The target was an Rrf2 family transcriptional regulator from Aliidongia.

Target sequence: MPASNGAETEQDAEALLRGLAAWLPRRFLLAIDIMLDVAFNGASGPLPAAELGQRQGLETRKLEAILQRLSRAGLLKSVRGPNGGYLLGSERGSITVGAIARAMMGQDKPTPFTESPSPTMRKVVLPMVERVHELVLAEFDRVSLTELCRLSRLAGLASKCDGIVDFVI

Starting minibinder sequence: MLSPEEEFQRLIEEARRKFEEVLRRGGPDSAEEIVRIAVDAIRRGEEVLRRHADDPEALEYYQKFYAAIVADMLIYAFIALRQ

Computed backbone of the complex, before any changes:
């Protein structure tokens, strides 16, 4: 049976994706999209949750739980009233992918392994997983919302970021 | 001769340049290509680690390198999927 380098590379890529997907929950990815949406479209005033929901293809109630977490973390600011909605909570250069991740993890972290994990799980496997998780969060802290906007522009996505002073200096 | 830290940093920068080119070019396979670039970078980083097996700090540098490649891959692939 012939061994193919292409088949081995694709198996490795699939294994990497499966391993990484285990700690990238859907709500974290949605939170990144929401923060980019507000960064792109919020310069002219607060964005209503319904408008964000329409662009994201999400029911407003499902979206609101994410907005609430981002607001509580200070990453979004809510404005009350009939013309209210959401704005960025601080300058986009001070908002990081790591901060978004932490806001979505919050205090809801489950403890499924307190129900008698094996000694190897507790002493070897879990510490290794936690070390990798902390290192990746540290790398996410090196990526600001400004950088995400820049990468989005590089990818050909429409963006108000093209005219931002941060890019010009 | 480069230190292990310098070799890993070079690999990170090389991968980032390739990721940016994939985003600039676009296309339906961009996210998959980003993942393949990341896997290749990790394999090359394993070779760096093997060449520096006697350095007690090389494993720590490899772990930081691995995390950097993974983080970049996730961000770039996410953006590519929006193209």
């Amino acid at each position: 049976m012939p061994a193919s380098n292409g088949a081995e590379t694709e198996q490795d890529a699939e294994a990497l994706l499966r391993g990484l997907a285990a700690w990238l929950p859907r709500r974290f990815l949605l939170a990144i999209d929401i923060m980019l949406d507000v960064a792109f479209n919020g310069a002219s005033g607060p964005l209503p949750a319904a408008e964000l929901g329409q662009r994201q293809g999400l029911e407003t109630r499902k979206l609101e739980a994410i907005l609430q977490r981002l607001s509580r973390a200070g990453l979004l600011k809510s404005v009350r009233g009939p013309n209210g909605g959401y704005l960025l909570g601080s300058e986009r250069g001070s908002i990081t992918v790591g901060a978004i991740a932490r806001a979505m993890m919050g205090q809801d972290k489950p403890t499924p392994f307190t129900e008698s994990p094996s000694p190897t799980m507790r002493k070897v496997v879990l510490p290794m997983v936690e070390r990798v998780h902390e290192l990746v969060l540290a790398e996410f802290d090196r990526v600001s919302l400004t950088e995400l906007c820049r990468l989005s522009r590089l990818a050909g996505l429409a963006s108000k970021c093209d005219g931002i002073v941060d890019f010009v200096i | 001769m480069l230190s292990p830290e310098e070799e890993f940093q070079r690999l990170i920068e090389e991968a980032r340049r390739k990721f940016e080119e994939v985003l600039r070019r676009g296309g339906p396979d961009s996210a998959e290509e980003i993942v393949r670039i990341a896997v290749d970078a990790i394999r090359r980083g394993e070779e760096v680690l093997r060449r520096h097996a006697d350095d007690p700090e090389a494993l720590e540098y490899y772990q930081k390198f691995y995390a950097a490649i993974v983080a970049d891959m996730l961000i770039y692939a996410f953006i590519a999927l929006r193209q």

All structures and binding changes described here were computational predictions, and none was measured.

The candidate A68→K/F78→Q ranked better than the starting binder and became the template for further swaps. Both positions lay in binder helix 3. F78 had rested against target L29, I32 and D33, whereas Q78 kept the L29 contact and hydrogen-bonded to D33. An amide plausibly suited this carboxylate better than an aromatic ring did. Binder K68, like the alanine before it, lay against target E139, without a salt bridge. Neither swap was tested alone.

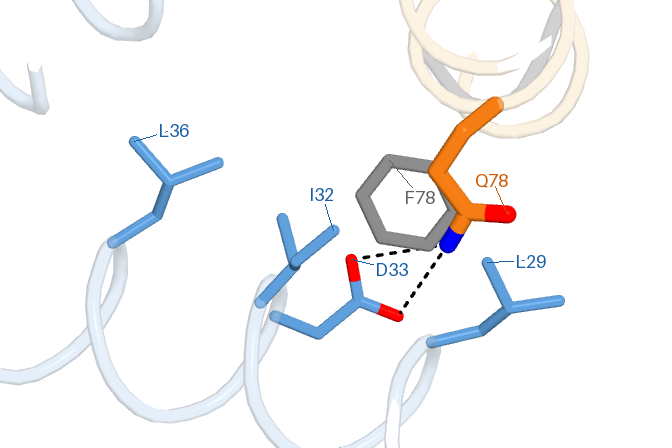
F78→Q is shown with the old side chain in gray, the new one in orange, and target L29, I32, D33 and L36 in blue. In every panel, a dashed line is a polar contact in that particular model; the discussion ignores those that don't recur across predictions.

G45→A/V48→I/A71→H/Q78→I was predicted to be strongly deleterious, and the template was retained. Binder G45 and V48, in helix 2, had made no stable target contact, while A71 had sat against target F140 and Q78 had hydrogen-bonded to target D33. The candidate could not be placed reliably on the target. Crowding by histidine and the inability of the isoleucine side chain to hydrogen-bond were both possible causes.

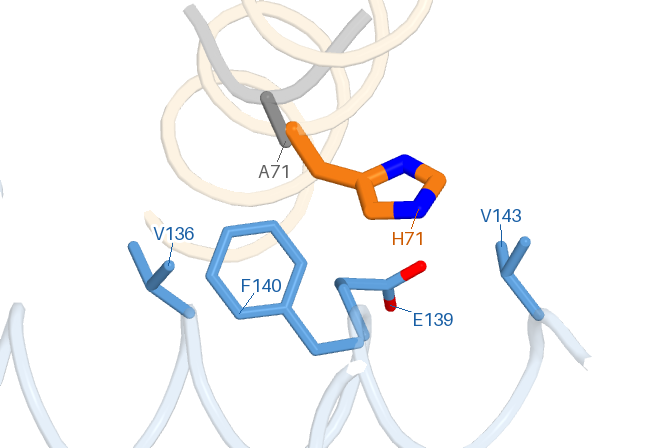
A71→H is shown with target V136, E139, F140 and V143.

R43→E/A67→W/L74→M/I79→V ranked far worse than the template and was discarded. In the template, R43 of helix 2 formed a salt bridge with target D12. Along helix 3, A67 touched target L135 and V136, L74 touched target L20 and L24, and I79 touched target L151. No dependable complex was obtained for the candidate, so charge repulsion at E43 and excess bulk at W67 remained conjectures.

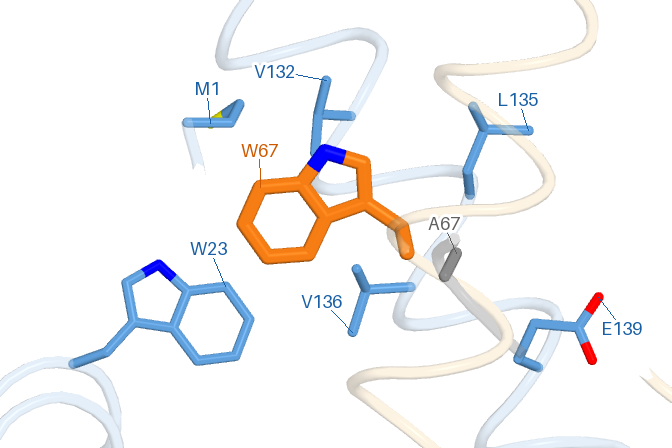
A67→W is shown among target residues including W23, V132, L135 and V136.

The pair E20→P/Y76→F was predicted to be deleterious and was not kept. Binder E20, in helix 1, had formed a salt bridge with target R150 and leaned on L154. Proline lost the bridge, only grazed L154, and may also have disturbed the helix. In helix 3, F76 preserved the tyrosine's contact with target L151, making proline the likelier cause.

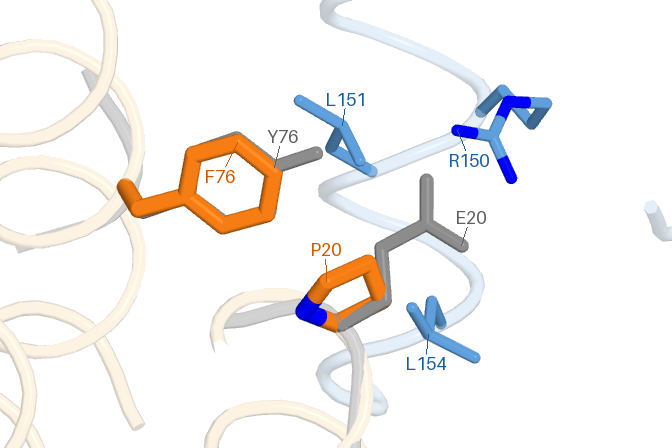
E20→P and Y76→F are shown with target R150, L151 and L154.

With R24→E/A71→L, the binder ranked far worse, and the template stood. R24, in helix 1, had contacted target L154, and A71 had contacted target F140, but the candidate's binding mode was too uncertain to interpret. As with histidine, a larger residue at binder position 71 may not have fitted, although the charge reversal at position 24 could also have contributed.

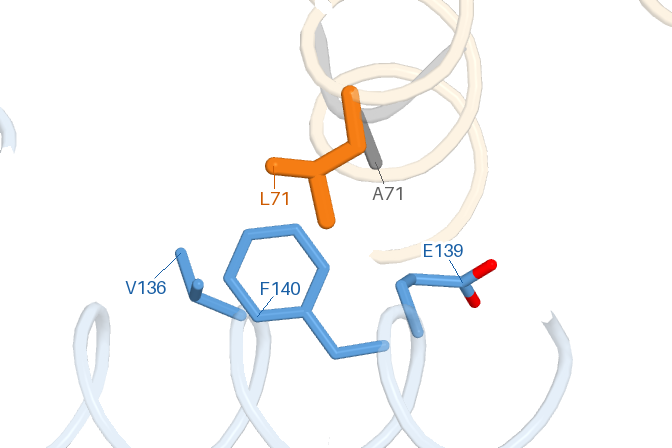
A71→L is shown with target V136, E139 and F140.

D40→Q/I42→V was predicted to be beneficial and became the new template. Neither helix 2 position held a persistent target contact before or after the swaps. New contacts arose instead on helix 3, between binder Y66 and target L20 and between binder V70 and target L17. The effect therefore appeared indirect, perhaps reflecting a small adjustment in how the binder helices settled against these leucines.

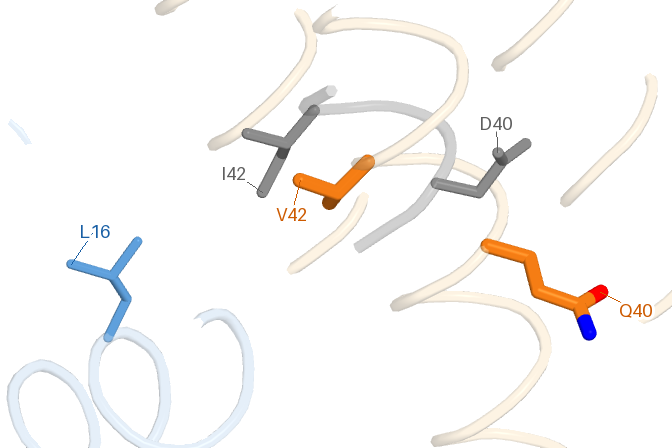
I42→V and D40→Q are shown with target L16.

The candidate L23→F/Q63→I ranked worse and was set aside. In helix 1, F23 met the same target residues as leucine had, namely L151, L154 and A155. In helix 3, Q63 had only brushed target R131 and L135, whereas I63 settled against L135. These contacts did not explain the decline.

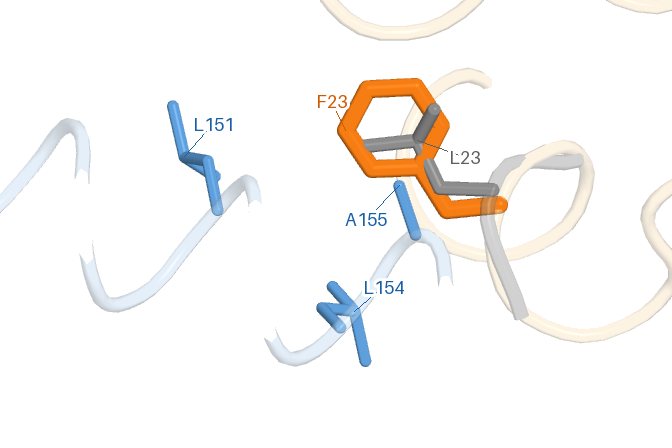
L23→F is shown with target L151, L154 and A155.

R43→A/Y66→L/V70→F/L74→V ranked far better, and all four swaps entered the template. Binder V70 had touched target L17 and V136, and the larger F70 additionally reached L20, A21 and L24. On either side of it in helix 3, L66 kept target L20 and V132 and added L16, while V74 kept target L24 and added F140. In helix 2, A43 lay against target T9 and E10, as arginine had in the preceding template, and binder E46 came near the like-charged target D12. A central aromatic ring with smaller aliphatic neighbours probably filled this hydrophobic surface more completely, though no single swap could be credited.

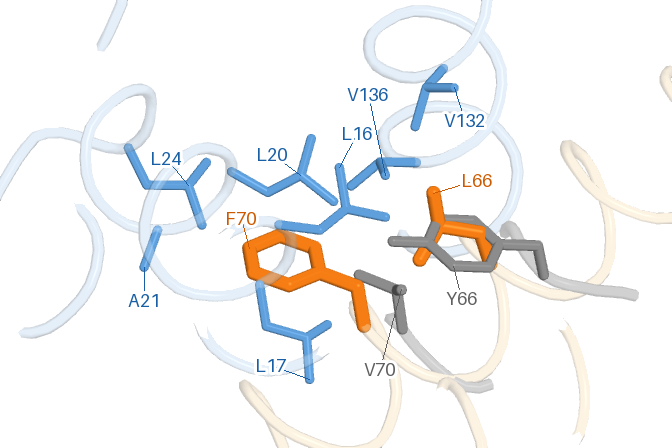
Y66→L and V70→F are shown with target L16, L17, L20, A21, L24, V132 and V136.

A deleterious effect was predicted for M73→D/R82→Q, both in helix 3, and the template was unchanged. Binder R82 had made a salt bridge to target D33 and a hydrogen bond to Q56. Glutamine gave up both, but hydrogen-bonded to D33 and still touched target L157. Binder M73 had lightly touched target L17, and D73 was similarly marginal at target L20. Placing a carboxylate beside these leucines may have carried a desolvation cost.

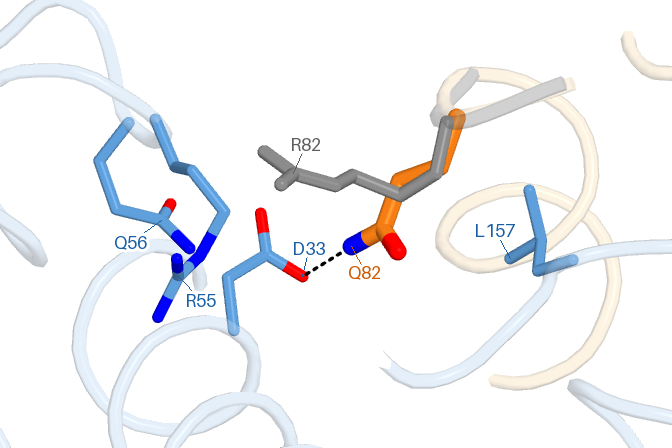
R82→Q is shown with target D33, R55, Q56 and L157.

E20→M/A71→G ranked far worse and was dropped. Binder M20 stayed against target L154 but could not form the salt bridge to R150, and G71 scarcely reached target F140, on which alanine had rested. Contacts of binder L23 with target L151 and of binder I75 with target V97 also disappeared. Glycine may have left a gap and loosened helix 3, an effect that could not be separated from the loss of charge.

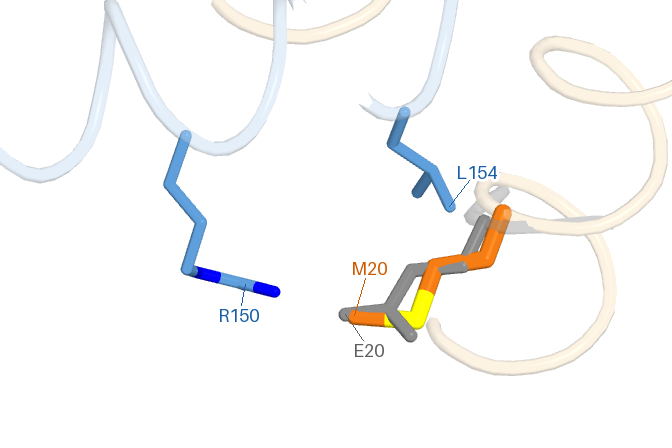
E20→M is shown with target R150 and L154.

The combination L23→G/K64→R was predicted to be neutral and was not adopted. Glycine gave up the leucine's packing against target L151 and A155. Binder E20 also lost its salt bridge to target R150, and both E20 and R24 parted from target L154. In helix 3, R64 retained the lysine's contact with target L135 but approached the positively charged target R131. The unchanged ranking suggested that these helix 1 contacts were dispensable in this setting.

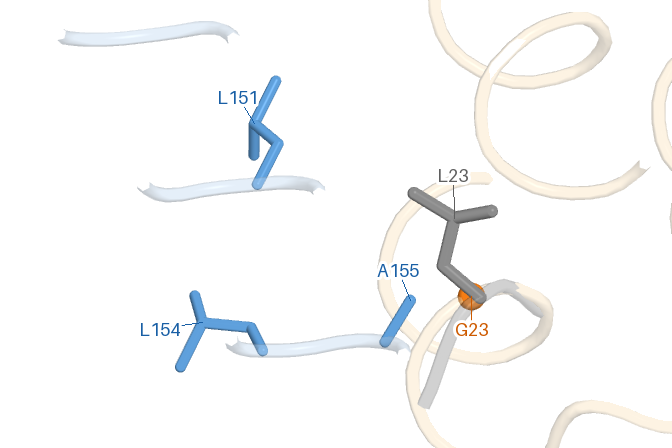
L23→G is shown with target L151, L154 and A155.

Q40→Y/R82→Q ranked about level with the template, which was retained. Binder position 40 only skimmed target E10 with either side chain. Q82 again replaced the arginine's salt bridge and target Q56 contact with a hydrogen bond to target D33, and binder E60 lost a salt bridge to target R131. Because glutamine was tolerated here, M73→D was the more probable source of the earlier decline, unless Y40 had compensated.

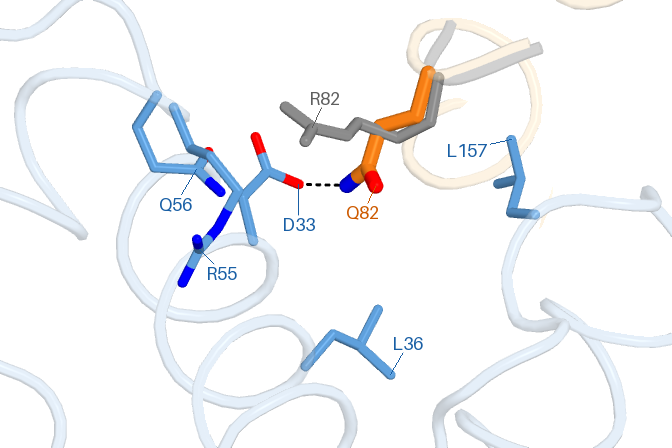
R82→Q is shown with target D33, L36, R55, Q56 and L157.

For A43→T/Q63→M, the prediction was neutral, and neither swap was carried forward. Binder T43 kept the alanine's contact with target T9 but not with E10. M63 kept target V132 and extended to R131, while binder L59 gained a contact with target M128. The added packing may have been too peripheral to matter, or was offset by the loss on helix 2.

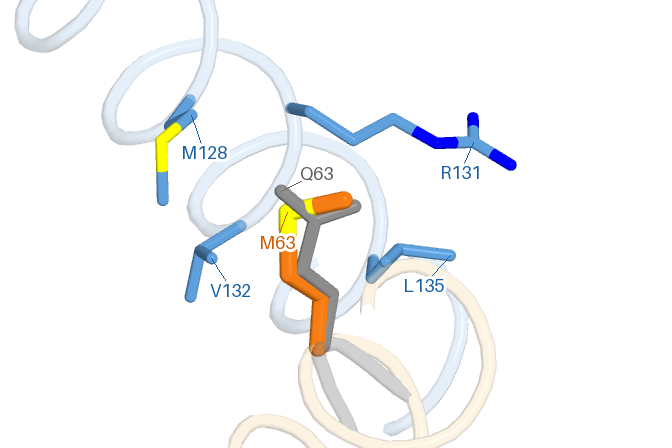
Q63→M is shown with target M128, R131, V132 and L135.

L23→F/K64→E was predicted to be strongly deleterious and was rejected. Binder F23 added target L154 to the leucine's contacts with L151 and A155, but E64 largely withdrew from target L135. Helix 2 also lost contacts, those of V42 with target L17 and of A43 with target T9 and E10. Both candidates carrying F23 had ranked worse, so the ring may have fitted poorly, with the charge reversal possibly adding to the cost.

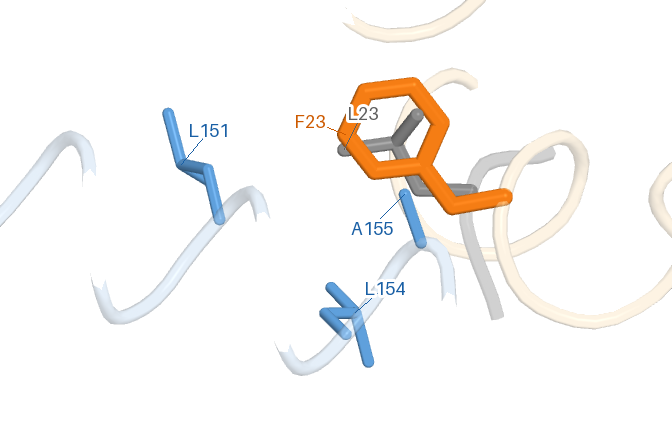
L23→F is shown beside target L151, L154 and A155.

The candidate E46→I/I75→V ranked about the same as the template and did not replace it. In helix 2, I46 removed the like-charge pairing with target D12 and lay against T9, D12 and A13. In helix 3, the shorter V75 held target F140 and V143 but no longer reached V97. Binder L66 and V74 also lost target L16 and L24, respectively. Gains on one helix may have balanced losses on the other.

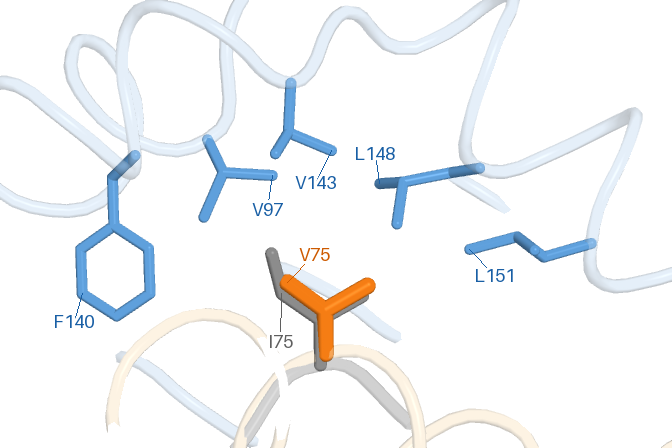
I75→V is shown with target V97, F140, V143, L148 and L151.

A67→V/I79→L ranked far worse and was not retained. Both helix 3 positions kept their partners, target L135 and V136 for V67 and target L151 for L79, yet the binder as a whole shifted. In helix 2, V39 lost target E10 and E14, and V42 lost target A13. Even these conservative changes in size and branching may have altered how helix 3 was seated.

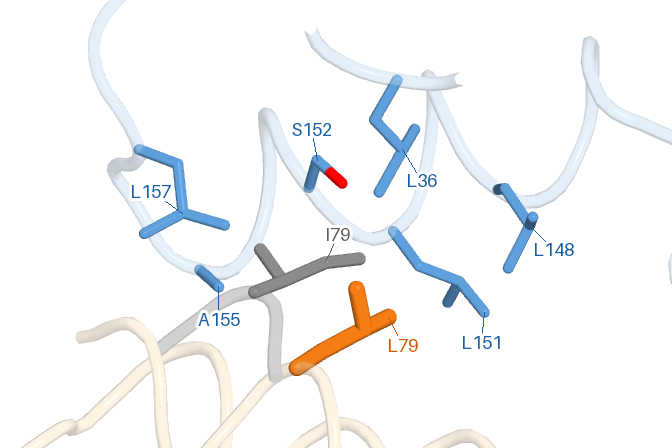
I79→L is shown among target residues including L36, L148, L151 and L157.

The best design overall was the template carrying D40→Q/I42→V/R43→A/Y66→L/A68→K/V70→F/L74→V/F78→Q, which ranked far better than the starting binder.

Final sequence: MLSPEEEFQRLIEEARRKFEEVLRRGGPDSAEEIVRIAVQAVARGEEVLRRHADDPEALEYYQKFLAKIFADMVIYAQIALRQ

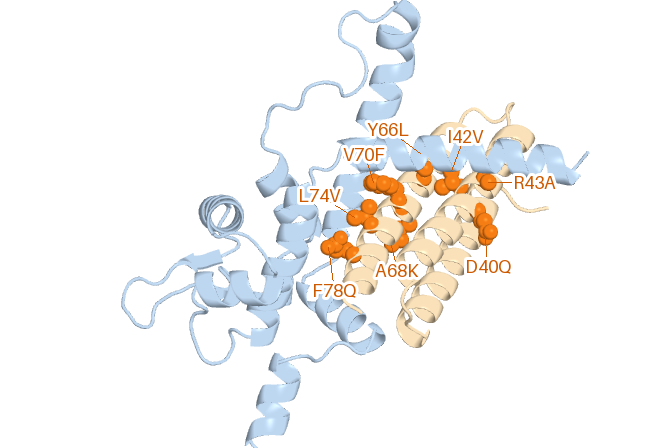
The final complex is shown with the target in pale blue, the binder in pale orange, and side chains that differ from the start as orange spheres.

The predictions favored a binder whose helix 3 carried a closely fitted hydrophobic face. Its centre was an aromatic F70, flanked by aliphatic L66 and V74, together covering target L16, L17, L20, A21, L24, V132, V136 and F140. Alanine was favored at binder positions 67 and 71, facing target L135, V136 and F140, along with a branched aliphatic residue at 75 and isoleucine at 79, against target L151. Near target D33, the preference was for hydrogen-bond donors, with glutamine at binder position 78 and arginine or glutamine at 82. Binder V39, V42 and A43 supported the interface from helix 2, whereas the salt bridges of E20 and E60 could be lost without a predicted penalty.

Because swaps were always made in groups, the features to avoid were inferred. On the binder, the predictions disfavored enlarging A67 or A71, reducing A71 to glycine, and reshaping I79. They also argued against proline at position 20, phenylalanine at 23, and acidic residues at 64 or 73, beside the target's hydrophobic surface.